User: How can a nanobody grip a mostly helical site that mixes hydrophobic side chains with charged ones? My target is the C-terminal domain-containing TetR regulator QsdR from Aquisalimonas.

Target: MTTETRQPGVGADGPETSAGQRYAAILRQARSMFLAQERLDIGEIAGRLGLSRITIYRHMGNREHLVSEVLWSLSRDTLERARADARAADEPGFIGVYRRYNQYLGESAAFLQFLREESAFALRLLTRPDGAVRVRLMAALQELLEEDAHQNGRQLHLDTQTLAYVIVCIGESYLYPLIAMHNEPDLDRATEVVDLLLRP

Starting nanobody: QVQLVESGGGLVQPGGSLRLSCAASGFTFKDYAMTWVRQAPGKGPEWIAVISDDEALIRTDSTKGRFTISRDNAKNTLYLQMTSLKPEDTALYYCAKIEDFAGLHPERGPGTQVTVSS

Co-folded model of the target and the binder:
């Protein structure tokens, strides 16, 4: 007997299916709890939704995958807000978006609390080369770089895939003081370094 | 379409109490974490507390047990109970819906002024 486990993922089933609606509800609940600085616990999520723990596992996999999906969906939405805010400020290029994205992360009590309270887990989740959050963030940043080059005539010294990778690495380097409990976020410095990197 | 309207502010003497309300419409209130933020003259916004839903933990980070956040999902209303008020609590208070990491830059209501003075 073969049991098929749904692969968790954004857009795989879409919100129009019964399974997609269940996934969206679980993700929405988990996002709300994370933003309220609650440690994500599968049993607690199940209880609040009136679902079994087995149902949560079926849609989300293990806790690591659940937290990855929450972090990515929040990061994606934060990046989209940064895009909108950069355009409103007449700074639509890559650095204007990246600066705001970093500002928002660095001001987020939920994000900073997660880094402090679950440091080893967060480091593993966010910096593993094949990690879902890292890969998706690189892809999103690559898209922004390509958009900026096309729309604004920006000359880039490296291909956008390589630049996105380096930019992610720079950001990670300026988050490590929080992970080591120095309590000094320095994402403004990451933005400065990336700005210099992208100059002609 | 998202609307947040704060009320309940006013002038109060030190040591007094106020209960702020935030009426929400234009979204499914119970599905979102909600927060109170304040901004004193000449200062940046200060994050006060957040609540995830009516079954969630209530967190009060900036005011050490004097302020309590709560919500009534049936009434689409968020509350901030403030006690033992001090002149340093004088600020514009506003509620916000949290949906990303930009919690200090929210879509927000106009706020309600709290002034603590003799």
């Amino acid at each position: 007997m073969t049991t098929e486990t749904r692969q968790p993922g954004v857009g795989a089933d879409g919100p129009e299916t019964s399974a997609g609606q269940r996934y969206a509800a679980i993700l929405r609940q988990a996002r709300s709890m994370f933003l309220a600085q609650e440690r994500l616990d599968i049993g607690e999520i199940a209880g609040r939704l009136g679902l079994s723990r087995i149902t949560i596992y079926r849609h989300m996999g293990n806790r690591e995958h659940l937290v990855s999906e929450v972090l990515w969906s929040l990061s994606r939405d934060t990046l989209e807000r940064a895009r909108a805010d950069a355009r409103a400020a007449d700074e639509p290029g890559f650095i204007g978006v990246y600066r705001r994205y970093n500002q928002y992360l660095g001001e987020s009590a939920a994000f900073l609390q997660f880094l402090r309270e679950e440091s080893a887990f967060a480091l593993r989740l966010l910096t593993r080369p094949d990690g879902a959050v890292r890969v998706r963030l690189m892809a999103a940043l690559q898209e922004l770089l390509e958009e900026d080059a096309h729309q604004n005539g920006r000359q880039l010294h490296l291909d956008t895939q390589t630049l996105a990778y380096v930019i992610v690495c720079i950001g990670e380097s300026y988050l490590y003081p929080l992970i080591a409990m120095h309590n000094e976020p320095d994402l403004d410095r990451a933005t400065e370094v990336v700005d210099l990197l992208l100059r002609p | 379409q998202v609307q947040l309207v704060e009320s309940g502010g006013g002038l109060v003497q030190p040591g007094g109490s106020l209960r702020l309300s935030c009426a929400a419409s234009g979204f499914t209130f119970k599905d979102y974490a909600m927060t109170w933020v304040r901004q004193a003259p000449g200062k940046g916004p200060e994050w006060i507390a957040v609540i995830s839903d009516d079954e969630a933990l209530i967190r009060t980070d900036s005011t050490k047990g004097r302020f309590t956040i709560s919500r009534d999902n049936a009434k689409n209303t968020l509350y901030l109970q403030m006690t033992s008020l001090k002149p340093e609590d004088t600020a514009l208070y506003y509620c916000a819906k949290i949906e990303d990491f930009a919690g200090l830059h929210p879509e927000r209501g106009p706020g309600t002024q709290v002034t603590v003075s003799s």

Advisor: It has to cover the greasy surface while compensating any charges it takes out of water. All structures and outcomes here are computed predictions, not measurements, and real binding may differ. Numbering is sequential along each chain, not an antibody scheme.

User: What does Tyr32Phe+Ala102Tyr do to the starting nanobody?

Advisor: In CDR1, Tyr32 grazes target Ser32; in CDR3, Ala102 rests against target Arg81 and Tyr104. The pair is predicted to be strongly deleterious. No reliable pose emerges, so crowding by the new tyrosine is only a guess, and neither mutation can be blamed alone.

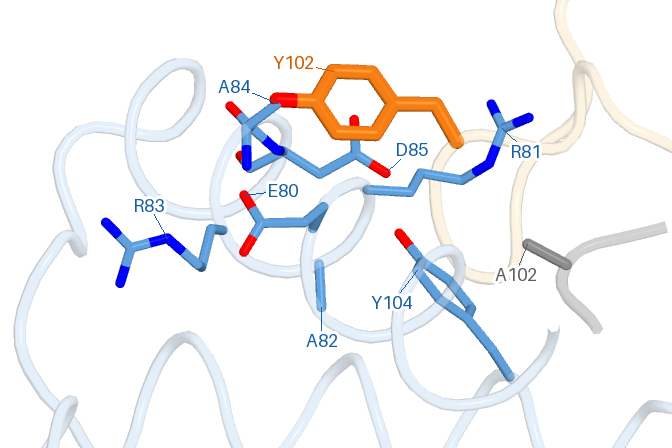
Ala102Tyr is overlaid on the starting pose, with the old side chain gray, the new one orange, and target residues including Arg81 and Tyr104 blue. Each close-up shows one of several predicted models, with close polar atoms joined by dashes; a bond that most other predictions lack is treated as absent in the text.

User: And Ser52Thr?

Advisor: Ser52, in CDR2, hydrogen-bonds to target Glu38 and Arg48. Predicted affinity decreases sharply from the start. The variant cannot be placed confidently; since threonine keeps the hydroxyl, its extra methyl may be hard to accommodate.

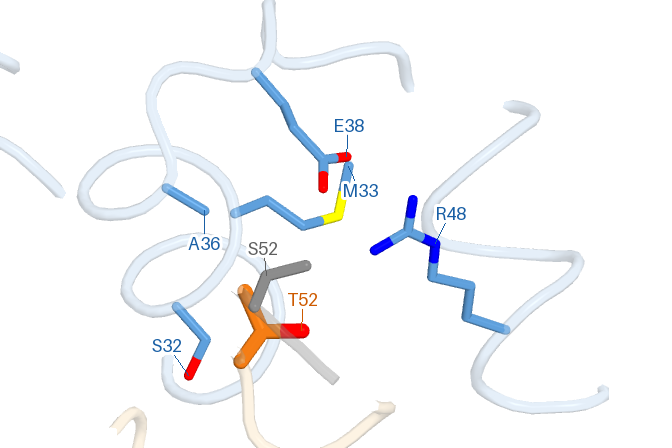
Ser52Thr is shown with target Ala36, Glu38 and Arg48.

User: What about Pro106Gly?

Advisor: This CDR3 proline has no consistent target contact. The mutation is predicted to be beneficial, and the variant becomes the running best. Gly106 just brushes target Arg81, while binder His105 loses its backbone hydrogen bond to that arginine. These contacts don't explain the gain; perhaps the loop relaxes.

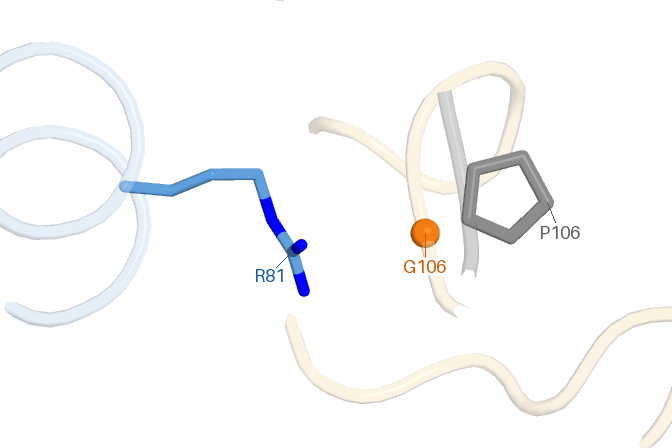
Pro106Gly is shown beside target Arg81.

User: How does His105Gly fare on that background?

Advisor: CDR3's His105 lies against target Tyr104 and hydrogen-bonds to target Glu107. The variant scores below the running best. Glycine makes a backbone hydrogen bond to target Arg81, and binder Asp31 gains a salt bridge to target Arg28, but these apparently cannot replace the ring's contacts.

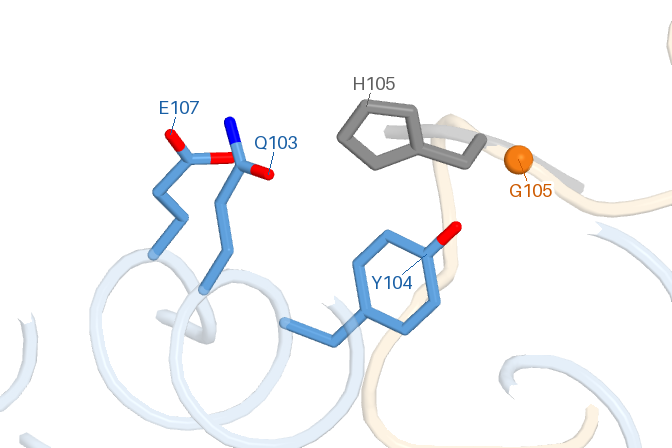
His105Gly appears with target Gln103, Tyr104 and Glu107.

User: What happens with Glu99Asp+Asp100Gly?

Advisor: In CDR3, Glu99 makes a backbone hydrogen bond to target Arg31. Asp100 contacts target Asp77, Thr78 and Arg81, forming a salt bridge with the arginine. Together the mutations are expected to reduce affinity. The binder shifts, Gly100 makes only glancing contacts, and binder Asp99 and Glu107 pair with target Arg81 instead. Lost CDR1 contacts with target Arg28 and Ser32 may contribute.

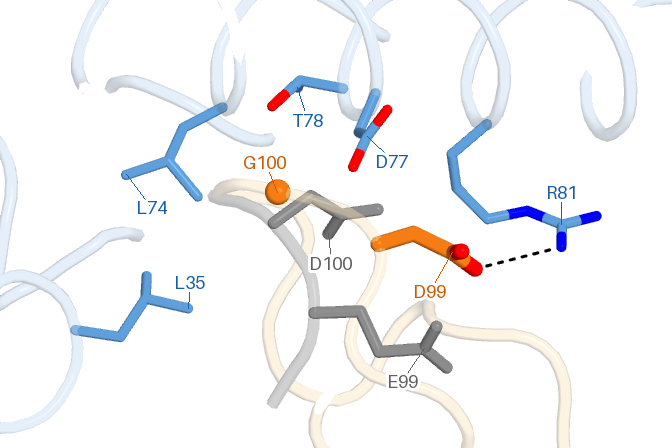
Glu99Asp+Asp100Gly is shown near target Asp77, Thr78 and Arg81.

User: And Phe101Ile?

Advisor: CDR3's Phe101 nestles among target Phe34, Leu74, Ser75, Thr78, Leu105, Ser108 and Phe111. This variant scores far below the running best. Isoleucine keeps much of that packing but misses target Phe34 and Ser75, and the binder shifts, losing CDR1 contacts. The pocket probably needs the ring's reach and flat shape.

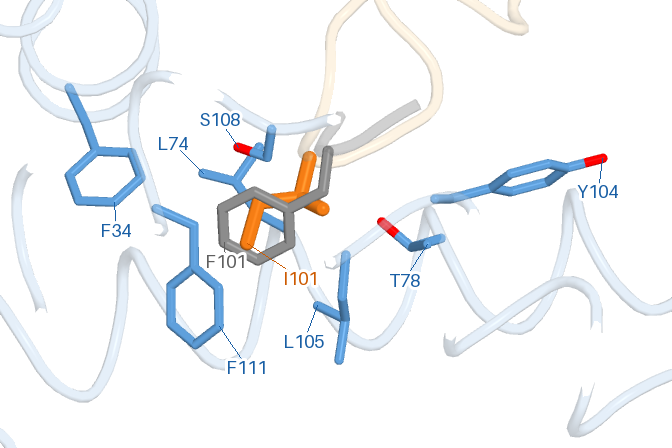
Phe101Ile appears among target Phe34, Leu74, Leu105 and Phe111.

User: What about Phe101Gln?

Advisor: This replaces the same pocket-filling ring, and it is expected to reduce affinity greatly. There is no dependable pose to inspect, but a polar amide would plausibly be costly to bury there.

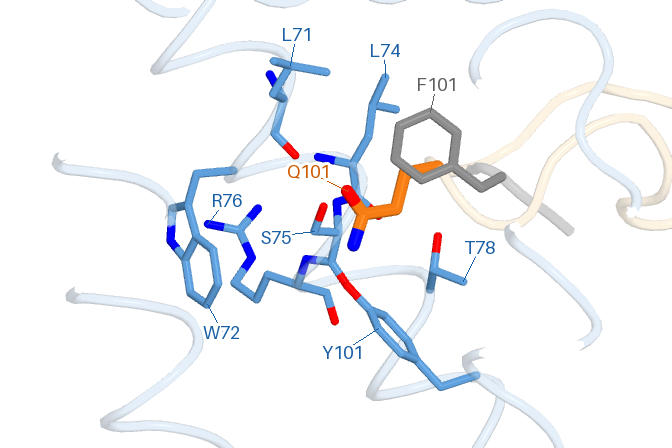
Phe101Gln is overlaid on the running best's pose near target Leu74, Ser75 and Thr78.

User: How does Asp100Tyr do?

Advisor: Asp100 supplies the salt bridge to target Arg81. Predicted affinity decreases steeply. Tyrosine still touches target Asp77, Thr78 and Arg81, and new backbone hydrogen bonds form nearby, suggesting that neutral bulk is a poor substitute for the charge.

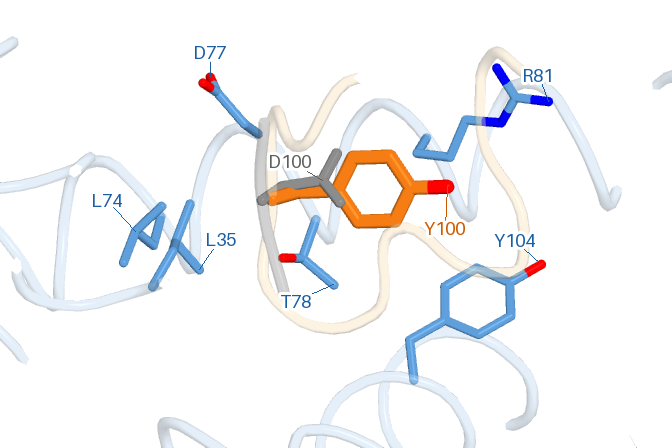
Asp100Tyr is shown with target Asp77, Thr78 and Arg81.

User: And Ser52Trp?

Advisor: The serine links target Glu38 and Arg48 through hydrogen bonds. Tryptophan is predicted to be highly deleterious. It spreads over target Gln29, Met33, Ala36, Glu38 and Arg48 without those bonds, and binder Ala33 loses its backbone hydrogen bond to target Ser32. A close polar fit seems to matter more than coverage.

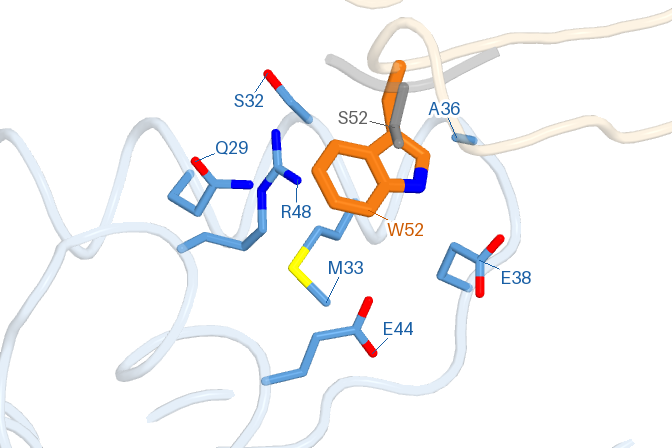
Ser52Trp appears with target Gln29, Met33, Glu38 and Arg48.

User: What does Asp100Gly do by itself?

Advisor: It removes the side chain facing target Asp77, Thr78 and Arg81, and the variant scores below the running best. Glycine hardly reaches the target, and the binder shifts, detaching its Ala33 from target Ser32. Binder Glu107 pairs with target Arg81, which may explain why glycine costs less than tyrosine.

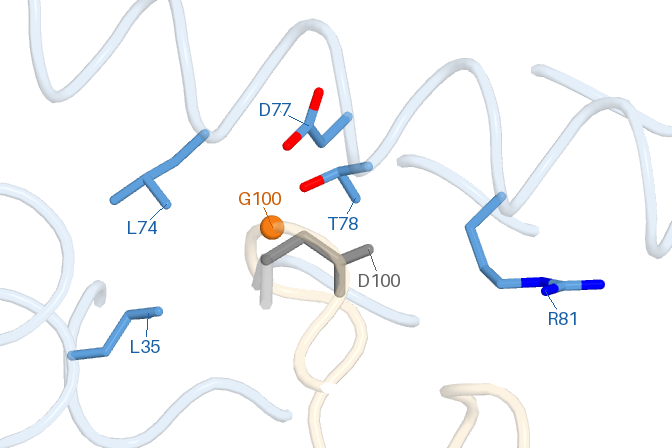
Asp100Gly is shown near target Leu35, Asp77, Thr78 and Arg81.

User: What about Glu55Lys+Glu99Asp?

Advisor: Glu55, in CDR2, has no stable target contact, while Glu99 has its backbone bond to target Arg31. Predicted affinity increases, and both mutations join the running best. Asp99 keeps that bond and adds a salt bridge to Arg31, despite approaching target Asp77. Lys55 finds no steady partner, and some packing on target Gln37 and Glu38 is lost. The new bridge may help, but neither mutation's effect is isolated.

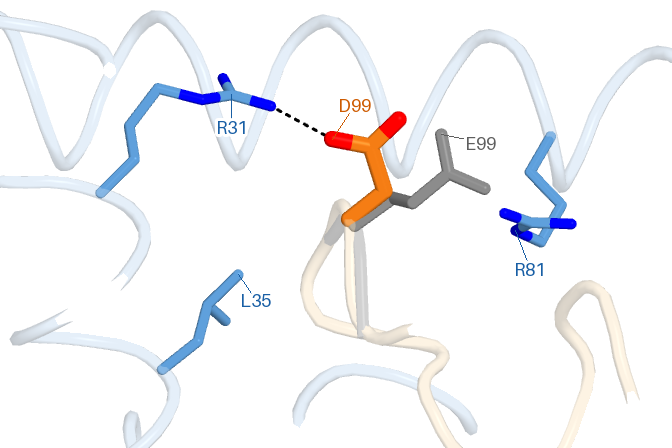
Glu99Asp appears with target Arg31, Leu35 and Arg81.

User: And Asp100Ile+His105Ser?

Advisor: Asp100 pairs with target Arg81, and His105 engages target Tyr104 and Glu107. The combination scores far below the running best. Isoleucine retains packing without the charge, serine makes a backbone hydrogen bond to Arg81, and in the shifted pose binder Asp99 loses its salt bridge. The polar losses probably add up.

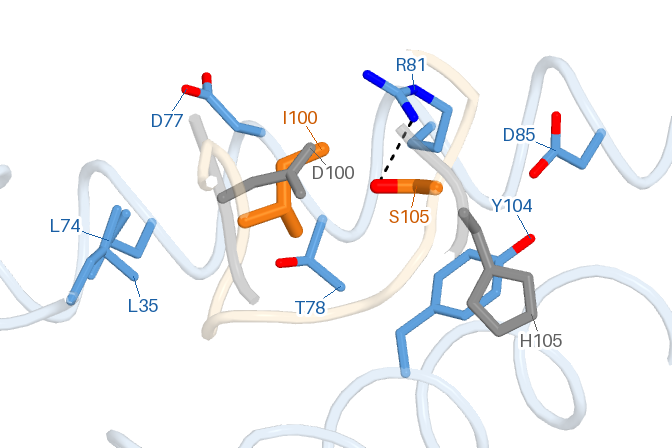
Asp100Ile+His105Ser is shown with target Asp77, Arg81 and Tyr104.

User: How does Ile98Leu fare?

Advisor: Ile98, in CDR3, leans on target Leu35. The swap is expected to enhance affinity and is carried forward. Leucine touches the same residue, while binder Ala33 gains contact with target Ala36. Moving the side chain's branch may let the surfaces settle together.

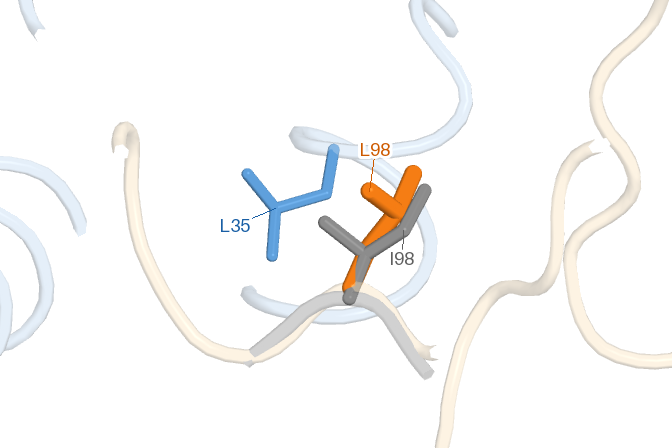
Ile98Leu is shown beside target Leu35.

User: What happens with Leu98Ile+Ala102Ser?

Advisor: Leu98 contacts target Leu35, and Ala102 contacts target Tyr104. This pair is predicted to be deleterious. Both contacts persist, and Ser102 adds a hydrogen bond to target Arg81 as binder Asp100 loses packing there. Restoring isoleucine could account for the decline, so serine's own effect is unclear.

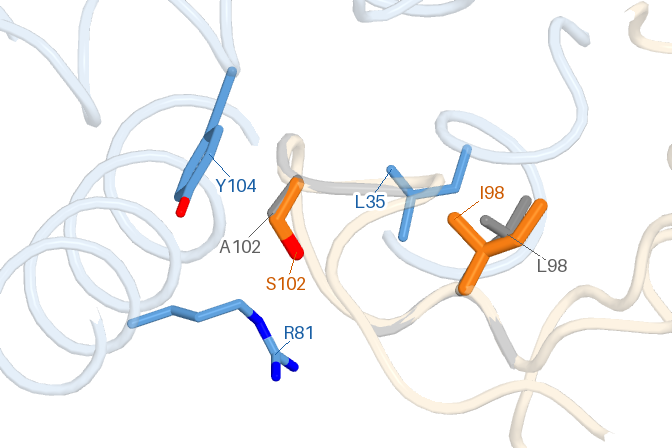
Leu98Ile+Ala102Ser appears with target Leu35, Arg81 and Tyr104.

User: And Ser52Asp?

Advisor: Ser52 bonds to oppositely charged target residues, Glu38 and Arg48. Predicted affinity decreases. Aspartate touches target Ser32, Met33 and Ala36 and forms a salt bridge with Arg48, but repulsion from Glu38 and its extra size likely outweigh that.

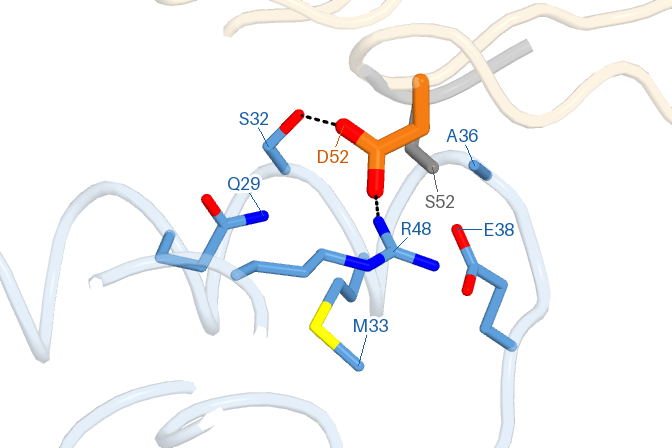
Ser52Asp is shown with target Met33, Ala36, Glu38 and Arg48.

User: Which design is best overall?

Advisor: The one carrying Glu55Lys+Ile98Leu+Glu99Asp+Pro106Gly, which scores far above the start and has a confidently predicted interface.

Its sequence: QVQLVESGGGLVQPGGSLRLSCAASGFTFKDYAMTWVRQAPGKGPEWIAVISDDKALIRTDSTKGRFTISRDNAKNTLYLQMTSLKPEDTALYYCAKLDDFAGLHGERGPGTQVTVSS

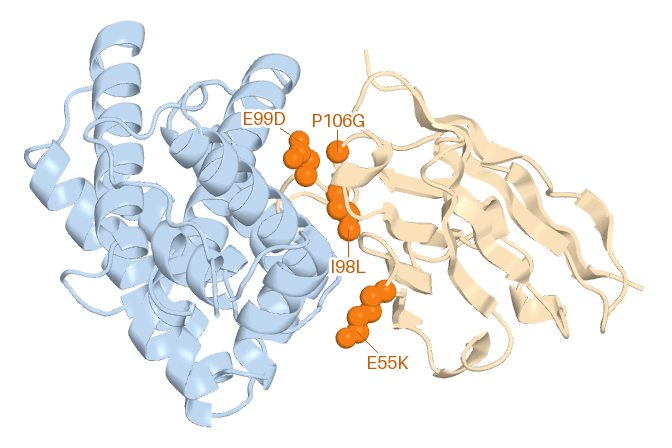
The final complex shows the target in pale blue, the binder in pale orange, and side chains that differ from the start as orange spheres.

User: What does this target want from a binder?

Advisor: The predictions favor a CDR3 with an aromatic anchor and acidic neighbors. Binder Phe101 fills the pocket lined by target Phe34, Leu74, Leu105 and Phe111, while binder Asp99 and Asp100 pair with target Arg31 and Arg81, respectively. Around them, the preferred binder residues are leucine at 98 against target Leu35, histidine at 105 against target Tyr104 and Glu107, and glycine over proline at 106. In CDR2, a small, neutral serine at 52 best suits target Glu38 and Arg48.

They disfavor larger or acidic residues at binder position 52, losing the charge at 100, replacing the ring at 101 with an aliphatic or polar chain, and removing the side chain at 105.